# Mutating a nanobody against a Spirosoma plasmid stabilization protein

The target is a plasmid stabilization protein from Spirosoma.

Target sequence: MTVNNWELLYSDNFLEELAAIQQYVSQFSSVRARKLTSGIMSFTVNKIPLNPHAYVEYTIMKTPDAIYRRALYKHDYAIVYKIQMDSLLFLDVYHTSRNKDV

Starting nanobody, numbered sequentially along the chain: QVQLQESGGGLVQAGGSLRLSCAASGRTSSLKIMGWFRQAPGKEREFVAAIFLLIGYTKYVDSVKGRFTISRDNSKNTVYLEMNSLKPEDTAVYYCGASVTYSFRADDASKYNYWGQGTQVTVSS

Modelled complex:
Amino acid sequence: MTVNNWELLYSDNFLEELAAIQQYVSQFSSVRARKLTSGIMSFTVNKIPLNPHAYVEYTIMKTPDAIYRRALYKHDYAIVYKIQMDSLLFLDVYHTSRNKDV
Amino acid sequence: QVQLQESGGGLVQAGGSLRLSCAASGRTSSLKIMGWFRQAPGKEREFVAAIFLLIGYTKYVDSVKGRFTISRDNSKNTVYLEMNSLKPEDTAVYYCGASVTYSFRADDASKYNYWGQGTQVTVSS
């Protein structure tokens, strides 16, 4: 299921980081871990593609056309993606307490 | 290369249950998504369900939500389709597919690199 005909691609790093988050949360609750993972995936599928250029530039990877973006899921998780011609490439996901932002 | 082998099909009365299995062998470390499609006579192959093997994220066609569950074993080389509350319109050959890319177009059969030979599911009234 896509919105606005974007092809959604996920880098190995994105899914590995999401799997690590899932594993960490599952130590406390497997239900919350699955819900979090599903929520983040739904955000990449149903929210970000509605207007990918509306999210702030990911300033660590600054470019003249601002193609690297950073979106927040529920204030706690940052999702980094690249805007391509016909696709969105999801590159990284991390808890905002890790301070990967500049 | 990857080979996919389906099993678990058969004849069941409406309201019944079946569990399909799909075992992947060969170079399975390249597999990212596995999914189930079905094809009734005279119709095009229809998406049923898919799973992202690494994280367990699942996707379903609306007509099977709440009735079917896709899952994977610990090795992530075998996926299952638990089919409950079966209806005559679920009658079809069920095909397992596998993809080497993480595209959310898991409902698009053209994105799948490998296919099994299919298993017949027949639901009688």

Every structure and binding outcome here is computed, not measured.

## Round 1: F104A

Problem: Gain, loss or no change from F104A in CDR3?

Solution: A predicted gain. The binder's F104 forms a backbone-to-backbone hydrogen bond with target L8 and rests against target L8 and V45. Alanine gives up V45 but keeps both L8 interactions, while binder I55 newly reaches target L15. The ring seems dispensable, and removing it may let the binder settle better. F104A enters the parent sequence, the best design so far and the basis for the next mutation.

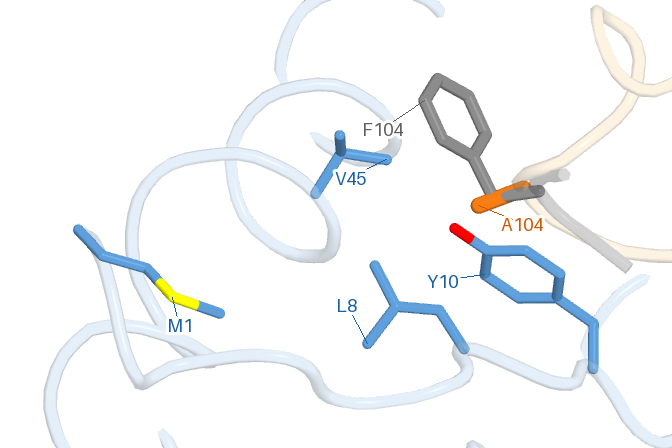
F104A near target M1, L8, Y10 and V45, with the old side chain in gray, the new one in orange and target residues in blue. Each close-up shows one of several predicted models, with close polar atoms joined by dashes; the discussion ignores those that don't recur across predictions.

## Round 2: Y102H

Problem: Is Y102H, in CDR3, an improvement over the parent sequence?

Solution: No, it's a predicted step backward. Histidine touches target Y10 and L15 just as tyrosine does, but binder I55 loses target L18. A smaller, more polar ring may cover this hydrophobic patch less well.

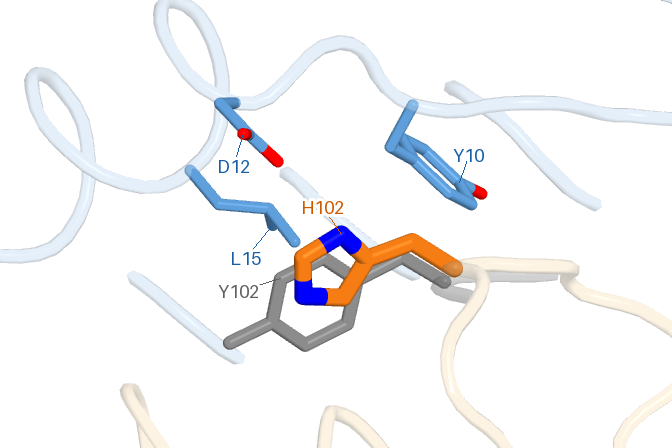
Y102H with target Y10, D12 and L15.

## Round 3: L54P

Problem: L54P in CDR2: keep or toss, binding-wise?

Solution: Toss; predicted binding worsens sharply. The binder's leucine lies against L15, E16 and A19 on a target helix, whereas the proline variant has no reliable bound pose. Proline shortens the side chain's reach and constrains the backbone, and either could upset the loop's fit.

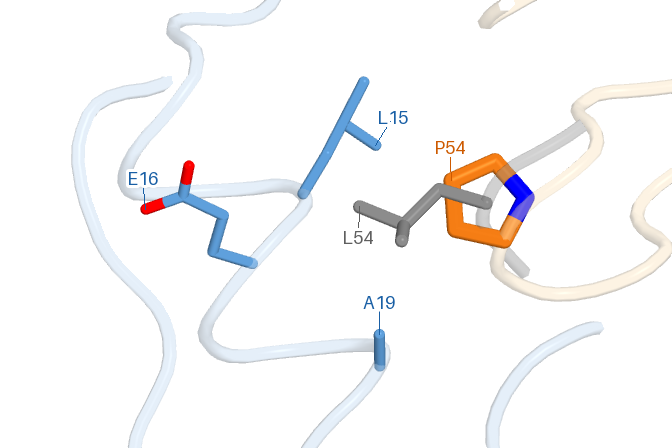
L54P with target L15, E16 and A19.

## Round 4: I55L

Problem: Which direction does binding move with I55L in CDR2?

Solution: Steeply downward, in the prediction. Like isoleucine, leucine contacts target L15, L18, A19, T37 and M41 and hydrogen-bonds to target Q22 through its backbone. The visible loss is next door, where binder L54 lets go of target L15. That hardly explains so large a drop, though isoleucine's branching close to the backbone may suit this crowded site.

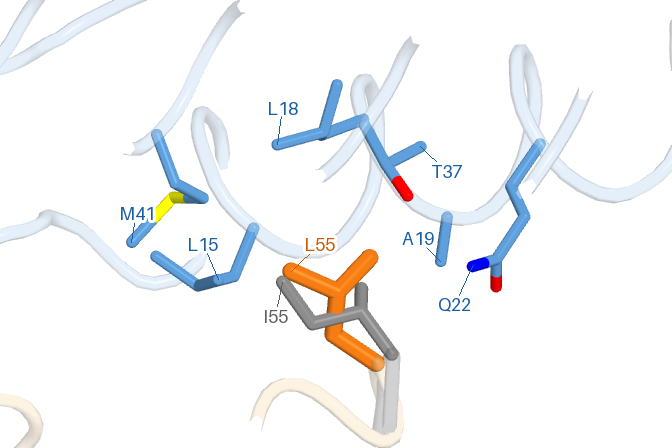
I55L among target L15, L18, A19, Q22, T37 and M41.

## Round 5: K111R

Problem: Does K111R in CDR3 make the binder less effective?

Solution: No; it is predicted to be about equally effective. Lysine and arginine both form a salt bridge with target E7, so either positive side chain appears to serve. The parent sequence retains K111.

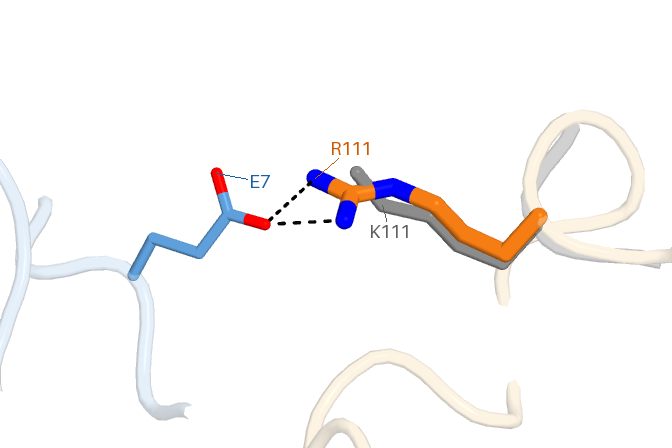
K111R beside target E7.

## Round 6: L54F

Problem: Gain, loss or no change from L54F in CDR2?

Solution: A large predicted loss. With phenylalanine replacing the leucine that sits on target L15, E16 and A19, the binder cannot be placed with confidence. Hydrophobicity alone seems insufficient here, and a flat, rigid ring may fit the helix poorly.

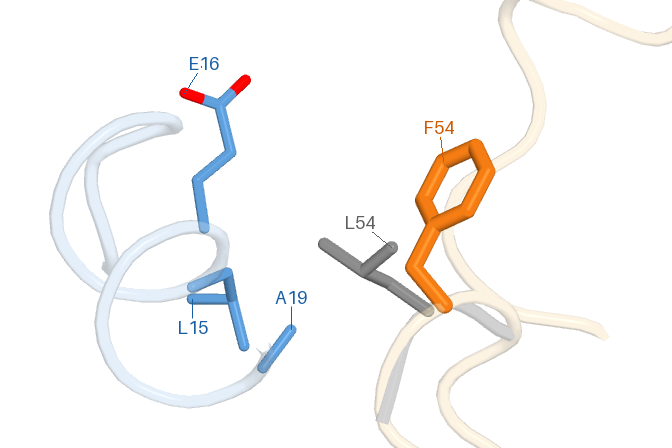
L54F with target L15, E16 and A19, the variant overlaid on the earlier design's pose.

## Round 7: Y102I

Problem: Does Y102I in CDR3 improve on the parent sequence?

Solution: No, predicted binding slips. Isoleucine still meets target Y10 and L15, but binder I55 loses target L15. Both this nonpolar replacement and the more polar histidine fall short, which suggests that tyrosine's size and shape matter.

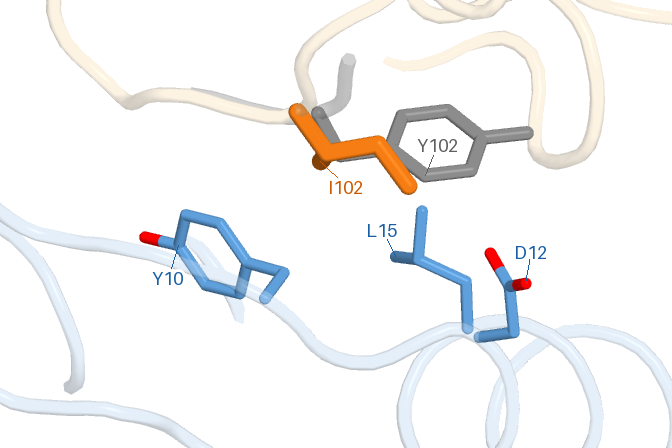
Y102I with target Y10, D12 and L15.

## Round 8: K32L

Problem: Keep or toss K32L in CDR1?

Solution: Toss; binding is expected to be much worse. The binder's K32 makes a salt bridge with target D12, which uncharged leucine cannot do. The nanobody adopts a different pose, with L32 only grazing target Q22 and S38. The charge pair probably helps set the binder's orientation.

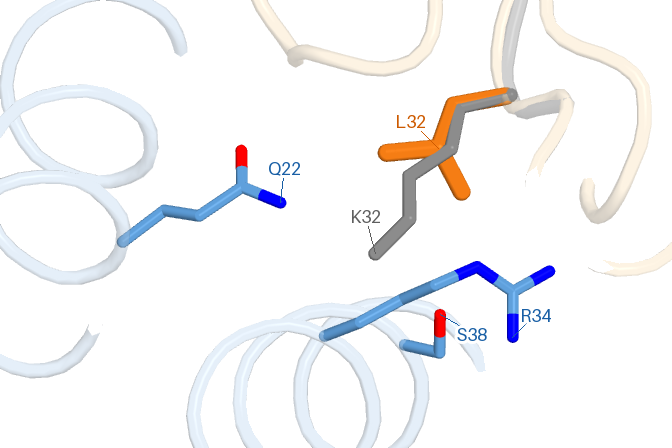
K32L near target Q22, R34 and S38, with the old binder overlaid on the new pose.

## Round 9: Y57F

Problem: Which way does binding move with Y57F in CDR2?

Solution: Downward, as modelled. The binder's tyrosine spans target S38 and M41, while phenylalanine touches only M41. Removing the hydroxyl apparently leaves the ring too short to cover both.

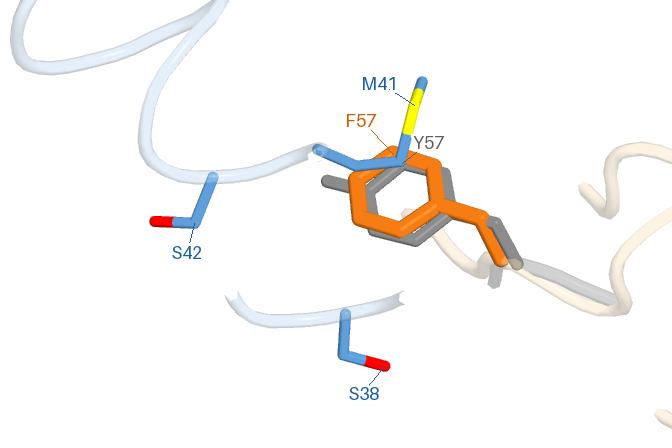
Y57F with target S38, M41 and S42.

## Round 10: L54W

Problem: Does L54W in CDR2 render the binder less effective?

Solution: Yes, it is predicted to be less effective. Tryptophan gives up leucine's hold on target L15, E16 and A19 without finding a stable partner, and the pose shifts. Binder F52 trades target M41 for V45, binder I55 trades target L18 for Y10, and binder Y57 picks up target S42. The salt bridge from binder K32 to target D12 breaks.

These new contacts may explain why tryptophan costs less than the smaller phenylalanine, but L54 stays.

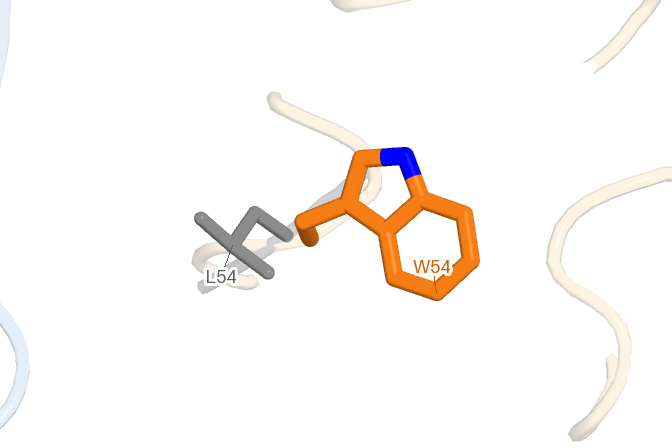
L54W with the old binder overlaid on the new pose and no target residue close enough to draw.

## Round 11: Y102E

Problem: Gain, loss or no change from Y102E in CDR3?

Solution: A large predicted loss. Tyrosine rests on target Y10 and L15, but glutamate yields no dependable pose. A negative charge is probably unwelcome against this hydrophobic patch, especially with target D12 nearby.

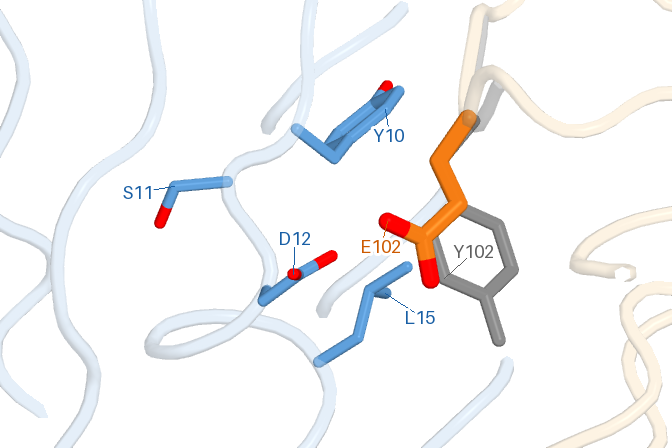
Y102E with target Y10, S11, D12 and L15.

## Round 12: A104L

Problem: Is A104L, in CDR3, an improvement over the parent sequence?

Solution: No, it's a big predicted step backward. The binder's alanine sits against target L8 and shares a backbone hydrogen bond with it, whereas leucine leaves the binder without a convincing pose. Size alone cannot be the reason, since the larger phenylalanine was accommodated. Leucine's branched shape may fit where the backbones meet less well than a flat ring or a methyl group.

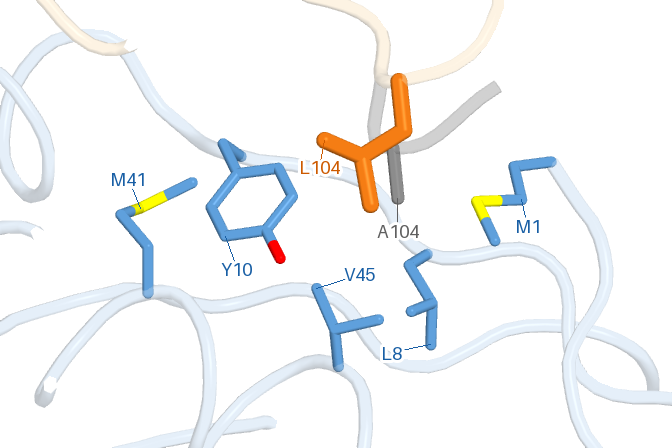
A104L with target M1, L8, Y10, M41 and V45.

## Round 13: Y57R

Problem: Y57R in CDR2: keep or toss?

Solution: Toss; computed binding falls steeply. The binder takes a different pose, and position 57 leaves target S38 and M41. Arginine instead forms a salt bridge with target D12, hydrogen-bonds to the backbone of target Y10 and touches target L15. These attractive-looking contacts apparently do not make up for losing the original arrangement.

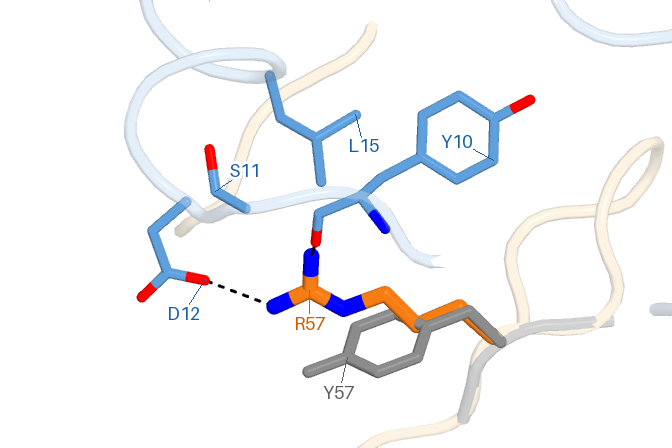
Y57R with target Y10, S11, D12 and L15, the old binder overlaid on the new pose.

## Round 14: Y57W

Problem: Which direction does binding move with Y57W in CDR2?

Solution: Upward, according to the prediction. Tryptophan contacts the same target residues as tyrosine, S38 and M41, and its broader ring system may cover them more fully. That would fit the declines with phenylalanine, which misses S38, and arginine, which leaves both. Y57W joins F104A in the parent sequence.

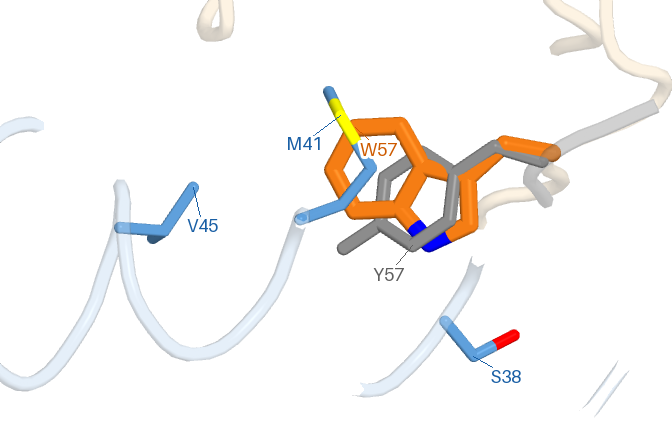
Y57W with target S38, M41 and V45.

## Round 15: R105Q

Problem: Does R105Q in CDR3 make the binder less effective?

Solution: No, it is predicted to be more effective. The binder's arginine leans on target M1 and T2, while glutamine hydrogen-bonds to the backbone of target M1 and L8. Its shorter, neutral side chain seems well placed to secure the target's N-terminus and strand together. R105Q is carried forward.

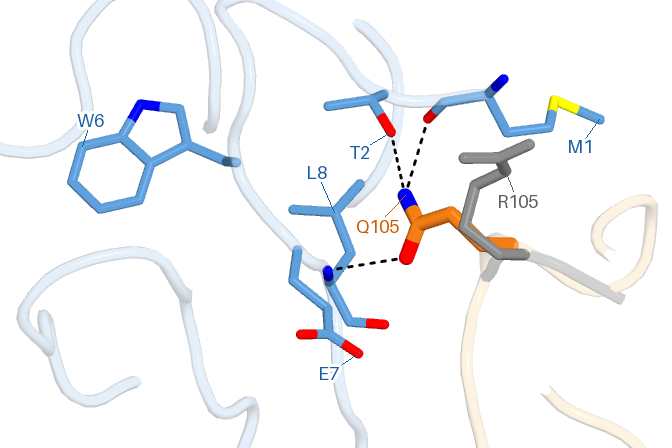
R105Q with target M1, T2, W6, E7 and L8.

## Round 16: K32R

Problem: Gain, loss or no change from K32R in CDR1?

Solution: Essentially no predicted change. Arginine preserves lysine's salt bridge with target D12. Set beside the leucine result, this suggests that positive charge is what counts. K32 stays.

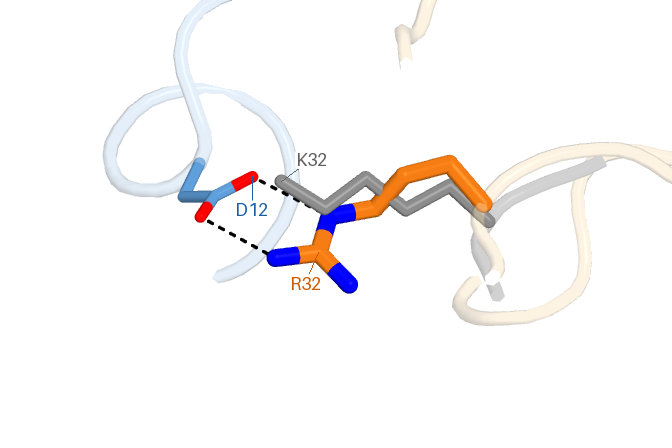
K32R beside target D12.

## Round 17: S99I

Problem: Does S99I in CDR3 improve on the parent sequence?

Solution: No, it's predicted to be on par. Neither serine nor isoleucine makes lasting contact with the target, so the added hydrophobic surface presumably has nothing to grip. S99 stays.

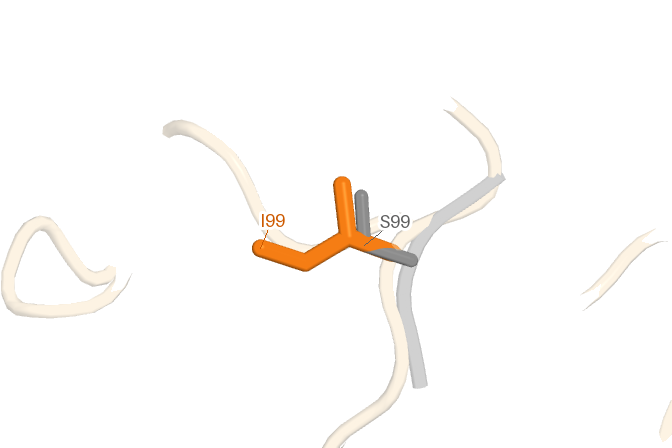
S99I, with no target residue close enough to draw.

## The final design: Y57W/F104A/R105Q

The best design carries Y57W/F104A/R105Q. It is predicted to bind far better than the starting nanobody, and its interface is modelled with confidence.

Final sequence: QVQLQESGGGLVQAGGSLRLSCAASGRTSSLKIMGWFRQAPGKEREFVAAIFLLIGWTKYVDSVKGRFTISRDNSKNTVYLEMNSLKPEDTAVYYCGASVTYSAQADDASKYNYWGQGTQVTVSS

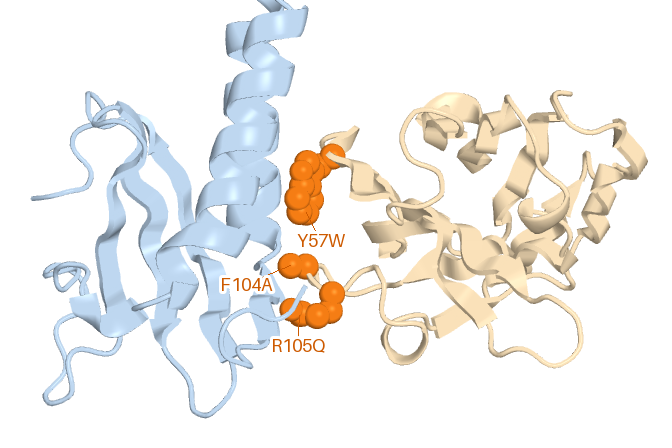
The final complex, with the target in pale blue, the binder in pale orange and side chains that differ from the start as orange spheres.

## What this target wants from a binder

On the target's helices, the predictions favor closely fitted hydrophobic side chains from CDR2. Binder L54 covers target L15, E16 and A19, and binder I55 reaches target L15, L18, A19, T37 and M41 while its backbone bonds to target Q22. Position 57 does best with a broad aromatic, tryptophan, across target S38 and M41. Binder F52 touches target Y10 and M41 in the final design, though no alternative was tried.

Along the target's strand, they favor backbone pairing with CDR3. Binder Y102 bonds to the backbone of target Y10, with its ring against target Y10 and L15. A small alanine at 104 accompanies the backbone bond to target L8, and glutamine at 105 adds bonds to the backbone of target M1 and L8.

They also favor a positive charge at binder position 32, facing target D12. Lysine and arginine serve about equally there, as they do at 111, facing target E7.

The substitutions to avoid, on these predictions, are leucine at 32, 55 or 104, proline or aromatic rings at 54, phenylalanine or arginine at 57, and histidine, isoleucine or especially glutamate at 102. Even a swap as mild as isoleucine to leucine can keep its own contacts and still carry a large predicted cost.